# Designing a minibinder against dihydrofolate reductase

Target, dihydrofolate reductase: MMLALITGYDDNRLIGNGIELPWKIADDLKNFRQITSGTTVIMGYTTFQSIGKPLPNRNNIVLYNGDLQIEGAYVCHSIPEAIEKAKEFKKDIFVMGGASIYRQFLPLVDKLYISHIHGKFIGDIYFPEYDTNEWIEEHRKKFPEFDFVIYKRKHPLHK

Starting minibinder: MKLSKKEEKKAIKEFLKEFYEEYEEEKKKGDEDAEDDAFDEVLDKHDLSEEMKVKLLFLLVMTGDMSLYEEYKKEQ

Backbone model:
């Protein structure tokens, strides 16, 4: 069971423009769907609101600090609670944002699944800064608008 | 080339019709990934704008509900 972070960002680490993606790239959305289908996804409430519905064919966990029930999703109030719930499904786990959620999960994840979007876009939400020297490229696939790369930690997290 | 809202709605309806036809065929073959395979097959057959491709992916991935499929089934 793997805990990973999946995201796409441009040359300046931009991930969003308000509640929308700054780009419209079908291959990136298709790639995201193919990777995360049949898995568990963890997202913040703002990201859930931008999508509008739980993603089909996946276990959906939404992090939110209030009393809320979402049909088709599991609402958790802390990162430990979300991880414990996700482990119950015995599937790989993908953290899909937003920025605050990425920041909190970065020290916890085994892998980064990143779409490196070519170019610079207009927006206001960025992927958190991180030490790229701590990560080793494991896999790369080139698309016209982005390079999709899987990174693993240079020094695996150990228990 | 930019499509009007009316032309866009028609294109989406045509795509969905072909998608569900392919979906039913893949399910009959016992394909456990019928929805994904049908989408890929139909998408590859159309020369759609990137915006339209994104809209169709959101429609099929995000809705995930069977109401559109049930409406399609009624018309058969």
């Amino acid at each position: 069971m793997m805990l990973a972070l999946i995201t796409g960002y441009d040359d300046n680490r931009l991930i969003g423009n308000g509640i929308e993606l700054p780009w419209k790239i079908a291959d990136d959305l298709k790639n995201f769907r193919q990777i995360t289908s049949g898995t568990t996804v963890i997202m913040g409430y703002t990201t859930f609101q931008s999508i509008g519905k739980p993603l089909p064919n996946r276990n959906n966990i939404v992090l939110y600090n209030g009393d809320l029930q979402i049909e088709g999703a599991y609402v958790c109030h802390s990162i430990p609670e979300a991880i414990e719930k996700a482990k119950e499904f015995k599937k790989d786990i993908f953290v899909m944002g937003g920025a605050s959620i990425y920041r909190q999960f970065l020290p916890l994840v085994d892998k980064l699944y990143i779409s490196h979007i070519h170019g610079k876009f207009i927006g206001d939400i960025y992927f958190p800064e991180y030490d790229t020297n701590e990560w080793i490229e494991e896999h790369r696939k080139k698309f016209p608008e982005f390079d999709f790369v899987i990174y693993k930690r240079k020094h695996p997290l150990h228990k | 080339m930019k499509l009007s809202k009316k032309e866009e709605k028609k294109a989406i309806k045509e795509f969905l019709k072909e998608f569900y036809e392919e979906y039913e065929e893949e399910k009959k073959k016992g394909d456990e990934d019928a929805e994904d395979d049908a989408f890929d097959e139909v998408l590859d057959k159309h020369d759609l704008s990137e915006e339209m491709k994104v809209k169709l992916l959101f429609l099929l991935v995000m809705t995930g509900d069977m109401s559109l499929y049930e409406e399609y089934k009624k018309e058969q």

All structures and outcomes here are model-based predictions, and none has been checked by experiment.

## 1. L57K

L57K, in the binder's third helix, ranks lower than the starting sequence. Neither version settles into a reliable pose, so contacts cannot explain the difference. The starting sequence remains the parent.

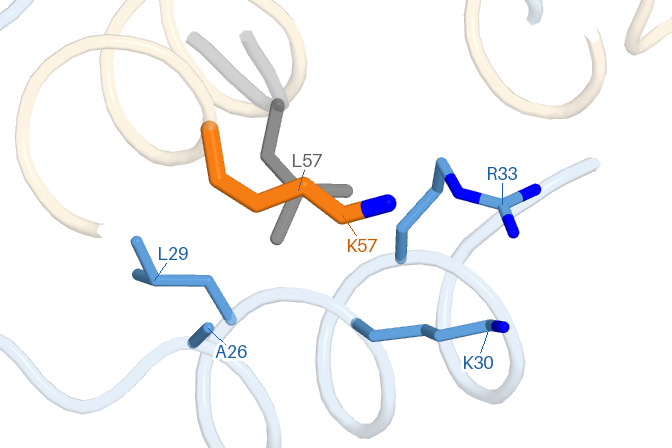
L57K near target A26, L29, K30 and R33, with the old side chain gray, the new one orange and target residues blue. Each close-up shows one of several predicted models, with close polar atoms joined by dashes; the description keeps to bonds found in a majority of the models.

## 2. L60G + D65Q

With L60G + D65Q, the modelled interface improves, and a credible pose emerges. G60, in helix 3, makes no lasting contact, while Q65, in helix 4, grazes target R33. Removing a bulky leucine or a negative charge might help the binder settle, but the two effects cannot be separated. This design becomes the parent.

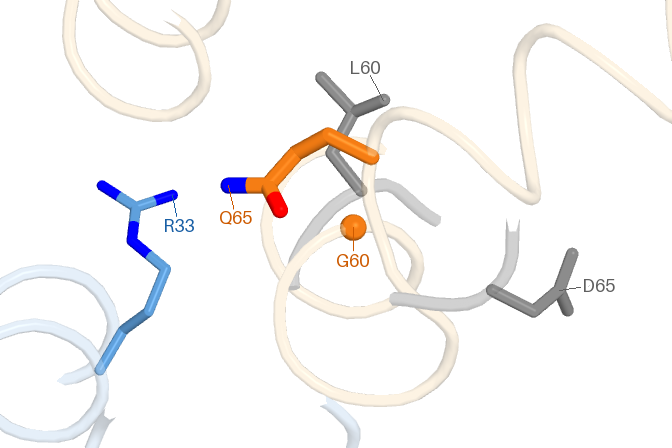
L60G + D65Q with target R33, the old binder superposed on the new pose.

## 3. L57G

L57G is predicted to weaken binding greatly. In the parent, L57 rests against target A26, L29 and K30; with glycine, the pose becomes uncertain. Glycine offers no side chain to cover this patch and also tends to destabilize helices, either of which could explain the loss. L57 stays.

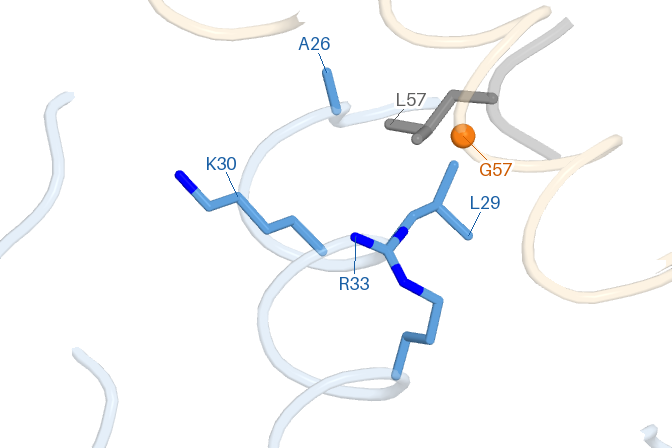
L57G beside target A26, L29, K30 and R33.

## 4. D44E + L57M

D44E + L57M leaves the ranking essentially unchanged. Methionine covers the same target residues as leucine, A26, L29 and K30, suggesting that another sizeable nonpolar side chain can serve here. In helix 2, E44 gives up the salt bridge that D44 makes with target K30. The pair has no evident net cost, though opposing effects could cancel, and neither mutation is kept.

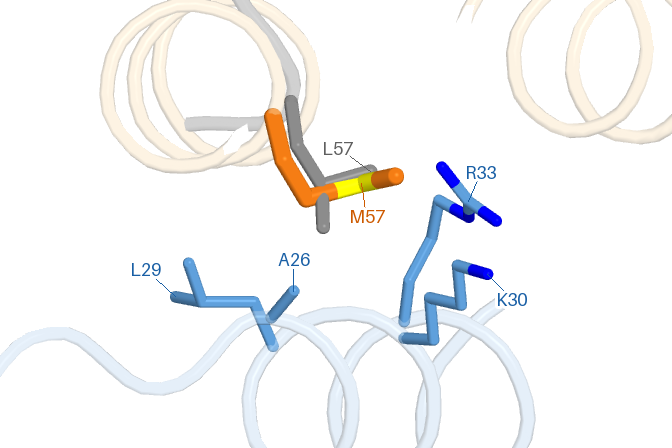
L57M beside target A26, L29, K30 and R33.

## 5. V61I

V61I, in helix 3, is strongly favored by the calculation. Valine touches target R33 and has a backbone hydrogen bond with target R58. Isoleucine, one carbon larger, loses that bond but reaches target L29 as well as R33, probably filling the hydrophobic space better.

The surroundings adjust too. Binder V54 gains target I25, and binder E50 forms a hydrogen bond to the backbone of target A26, despite approaching the like-charged target E145. Binder F58 leaves target L29, and binder T63 leaves target K53. I61 is carried forward.

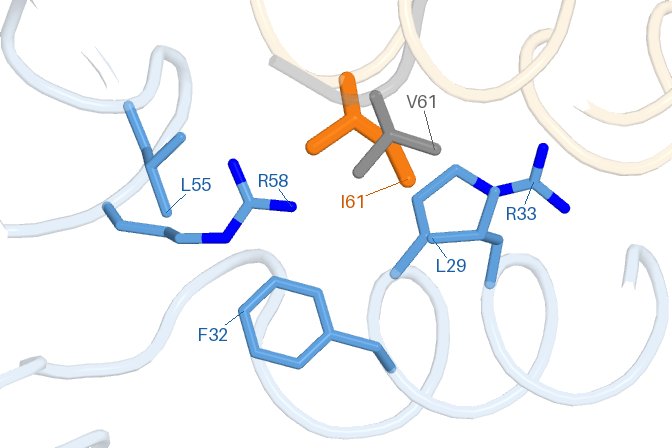
V61I among target L29, F32, R33, L55 and R58.

## 6. D36E

The modelled interface deteriorates sharply with D36E, in helix 2. Glutamate preserves aspartate's packing and salt bridge with target R33 and adds a hydrogen bond to target S37. Farther away, however, binder E50 loses its bond to target A26, binder V54 loses target I25, and binder F58 returns to target L29. The longer side chain may nudge the binder out of its seating, outweighing the local gain. D36 stays.

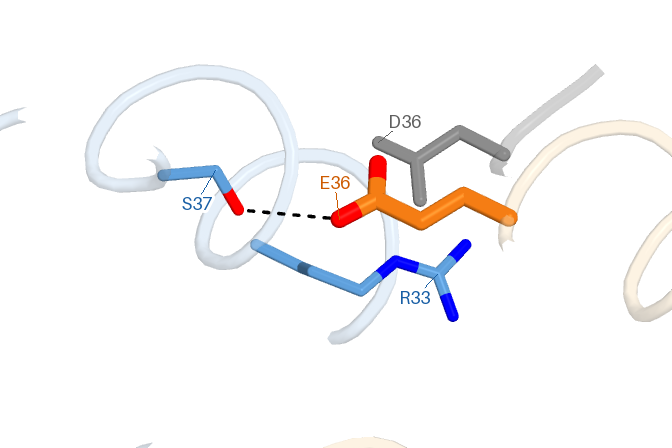
D36E with target R33 and S37.

## 7. F39A

F39A, also in helix 2, is computed to be unfavorable. Phenylalanine only brushes target R33, and alanine makes no stable contact. The hydrogen bond from binder Q65 to that arginine also disappears, so the ring may help hold neighboring groups in place. The parent keeps F39.

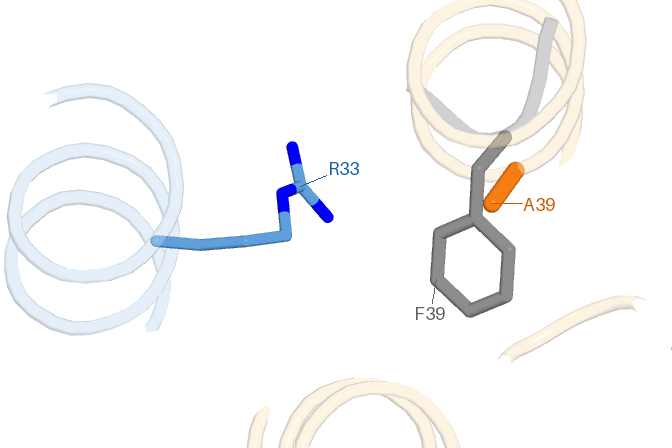
F39A near target R33.

## 8. Q65N

Q65N ranks far below the parent. Glutamine hydrogen-bonds to target R33, whereas asparagine, with the same amide on a shorter stem, makes only glancing contact. Reach appears to matter. As with D36E, the binder's E50 and V54 lose their links to target A26 and I25, respectively. Q65 is retained.

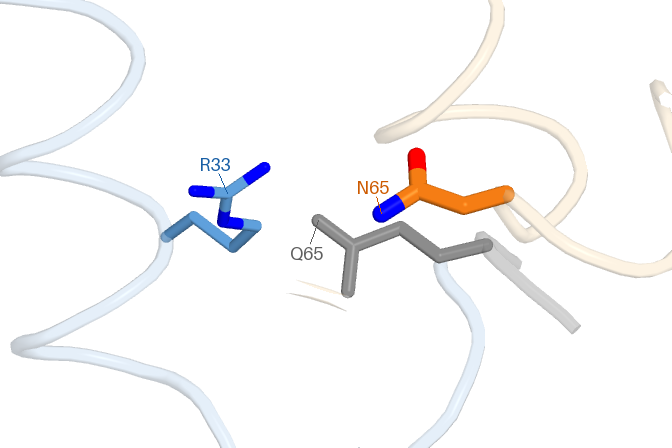
Q65N next to target R33.

## 9. I61V + M66L

I61V + M66L is strongly disfavored. V61 still meets target R33 but no longer L29. Binder V54 loses target I25 and L29, and binder E50 loses its bond to target A26. Position 66, in helix 4, stays off the target with either side chain. Given design 5, the return to valine is the likely cause, although M66L may contribute. Both are discarded.

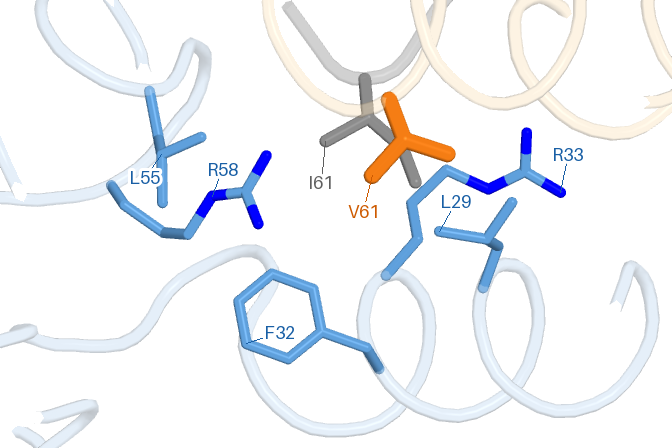
I61V among target L29, F32, R33, L55 and R58.

## 10. V54F

V54F, in helix 3, is predicted to weaken binding. Phenylalanine touches the same target residues as valine: K24, I25, A26 and L29. Yet binder E50 loses its hydrogen bond to target A26, and binder F58 moves onto target L29. The ring may prop the helix away from a surface that valine already fits, and V54 stays.

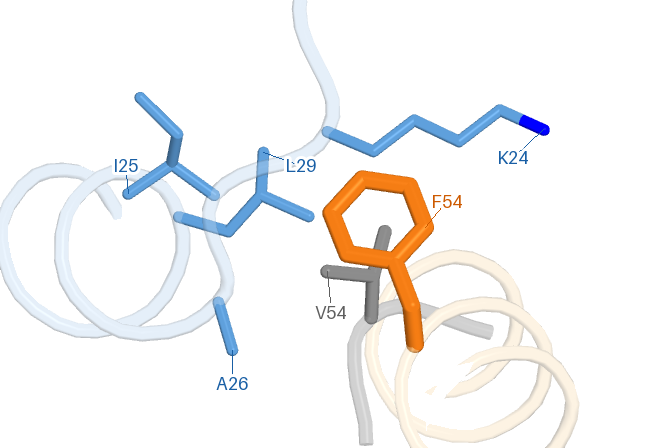
V54F against target K24, I25, A26 and L29.

## 11. I61D

I61D is computed to be highly unfavorable. Isoleucine's contacts with target L29 and R33 give way to an unreliable pose. Although arginines are nearby, the position also faces hydrophobic side chains, and burying a carboxylate among them probably costs more than charge pairing can repay. I61 remains.

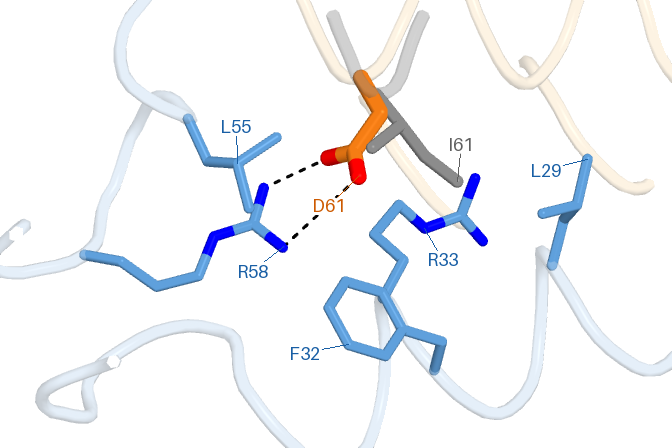
I61D among target L29, F32, R33, L55 and R58.

## 12. M62V

M62V, in helix 3, ranks higher than the parent. Methionine lies against target I51 and L55 and has a backbone hydrogen bond with target K53; valine keeps only the I51 contact. These losses do not explain the gain, though a compact side chain may be easier to accommodate than a long, flexible one. This design becomes the parent.

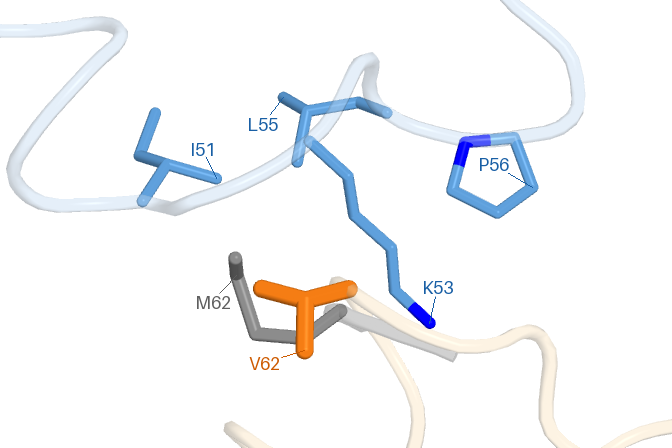
M62V near target I51, K53, L55 and P56.

## 13. D40E + V54L

With D40E + V54L, the modelled interface deteriorates greatly, and the pose shifts. In helix 2, D40 leans on target K30 and forms a salt bridge with target R33, whereas E40 leans on target A26 and pairs with K30. L54 retains only target K24 from valine's patch.

Binder D44 loses its bridge to target K30, and binder E50 trades its bond to target A26 for a salt bridge with target K24. Binder E51 approaches the like-charged target E20. Either longer side chain could drive this slippage, and neither is kept.

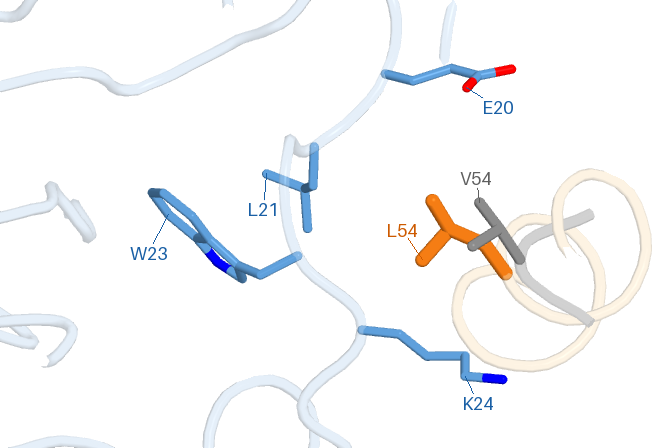
V54L near target E20, L21, W23 and K24, the old binder superposed on the new pose.

## 14. V54W

V54W is predicted to weaken binding substantially. Tryptophan still meets target K24, I25, A26 and L29, but binder E50 and K53 both lose their contacts with target A26. The penalty exceeds that of phenylalanine, consistent with a site that has little room for bulk. V54 is retained.

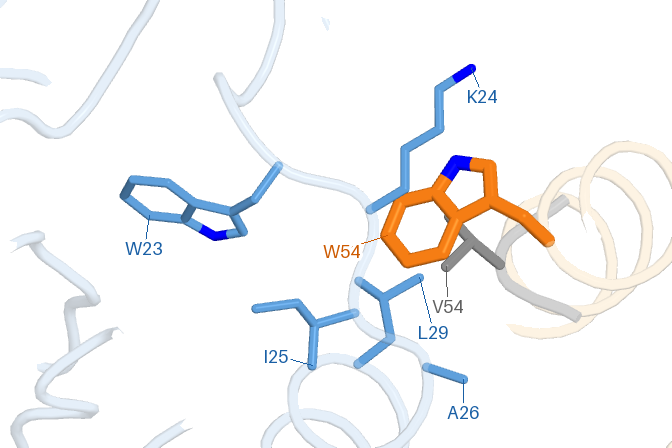
V54W beside target W23, K24, I25, A26 and L29.

## 15. H46M

H46M is computed to be roughly neutral. Neither side chain engages the target from this binder loop. Binder I61 picks up a contact with target F32 without a clear benefit, and the parent is unchanged.

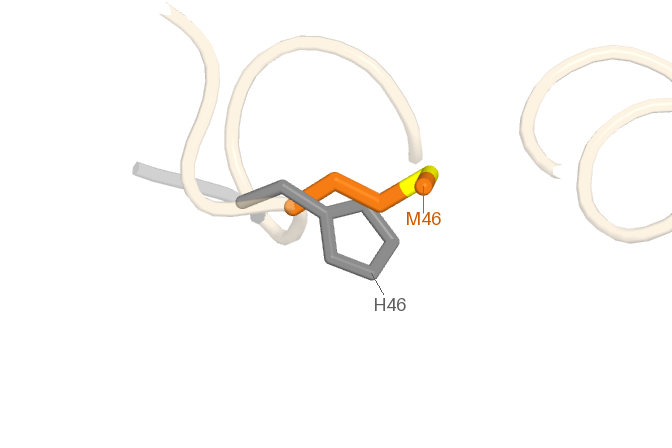
H46M, with no target residue close enough to be drawn.

## 16. V54F

V54F, now on the parent carrying V62, again ranks lower. The ring keeps valine's contacts with target K24, I25, A26 and L29, while binder E50 and K53 both let go of target A26. The smaller residue at binder position 62 does not seem to relieve the crowding, so V54 stays.

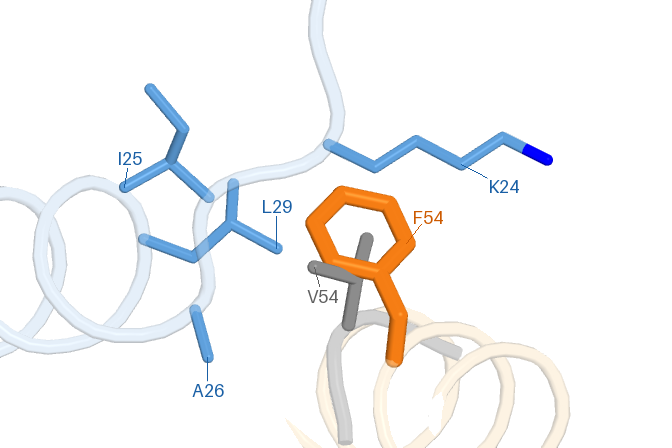
V54F against target K24, I25, A26 and L29.

## 17. K10E

K10E makes no appreciable difference to the calculation. Both lysine and glutamate sit in helix 1 without a persistent target contact, which probably explains why reversing the charge matters so little. It is not carried forward.

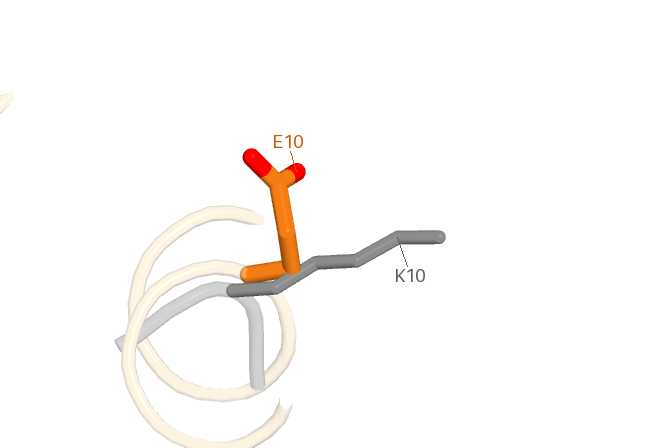
K10E, with no target residue close enough to be drawn.

## 18. D33N + D36N

D33N + D36N ranks about level with the parent. In a binder loop, D33 has no regular target partner, while N33 hydrogen-bonds to target Q34. N36 stays against target R33 and replaces aspartate's salt bridge with hydrogen bonds to target R33 and Q34. These bonds may offset the lost charge pair, suggesting that length matters more than charge at binder position 36. Neither mutation is kept.

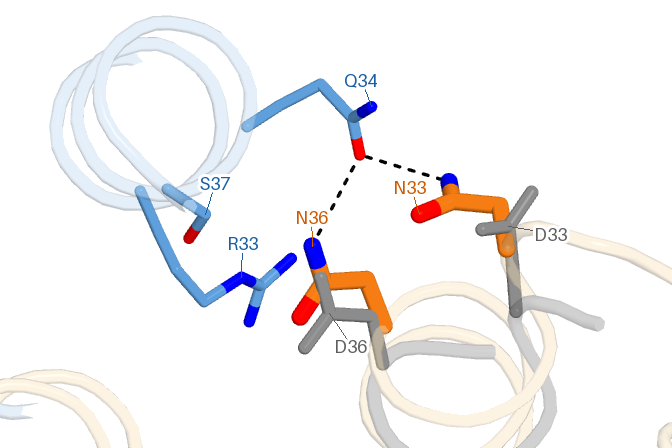
D33N + D36N with target R33, Q34 and S37.

## The final design

Design 12 is the best overall. It carries L60G + V61I + M62V + D65Q, ranks far above the start and has a confidently predicted interface.

Final sequence: MKLSKKEEKKAIKEFLKEFYEEYEEEKKKGDEDAEDDAFDEVLDKHDLSEEMKVKLLFLGIVTGQMSLYEEYKKEQ

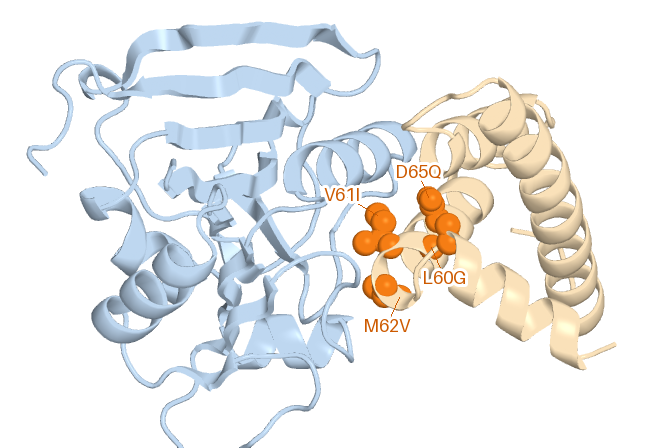
The final complex, with the target pale blue, the binder pale orange and side chains that differ from the start as orange spheres.

## What this target wants from a binder

The predictions favor a closely fitted nonpolar face on binder helix 3, laid along the target from K24 to R33. Position 54 suits a compact valine, 57 a leucine or possibly methionine, and 61 an isoleucine that reaches target L29. At 62, valine against target I51 is preferred to methionine.

Around this core, the calculation favors polar groups of the right length. Binder D36 and D40 pair with target R33, and Q65 hydrogen-bonds to it, apparently supported by F39. Binder D44 pairs with target K30, though that bridge may be dispensable. The bond from binder E50 to the target's A26 backbone is a useful sign of good seating, since many lower-ranked designs lose it.

The changes to avoid, according to the predictions, are aromatic rings at binder position 54, glycine or lysine at 57, aspartate or valine at 61, alanine at 39, glutamate at 36 and asparagine at 65.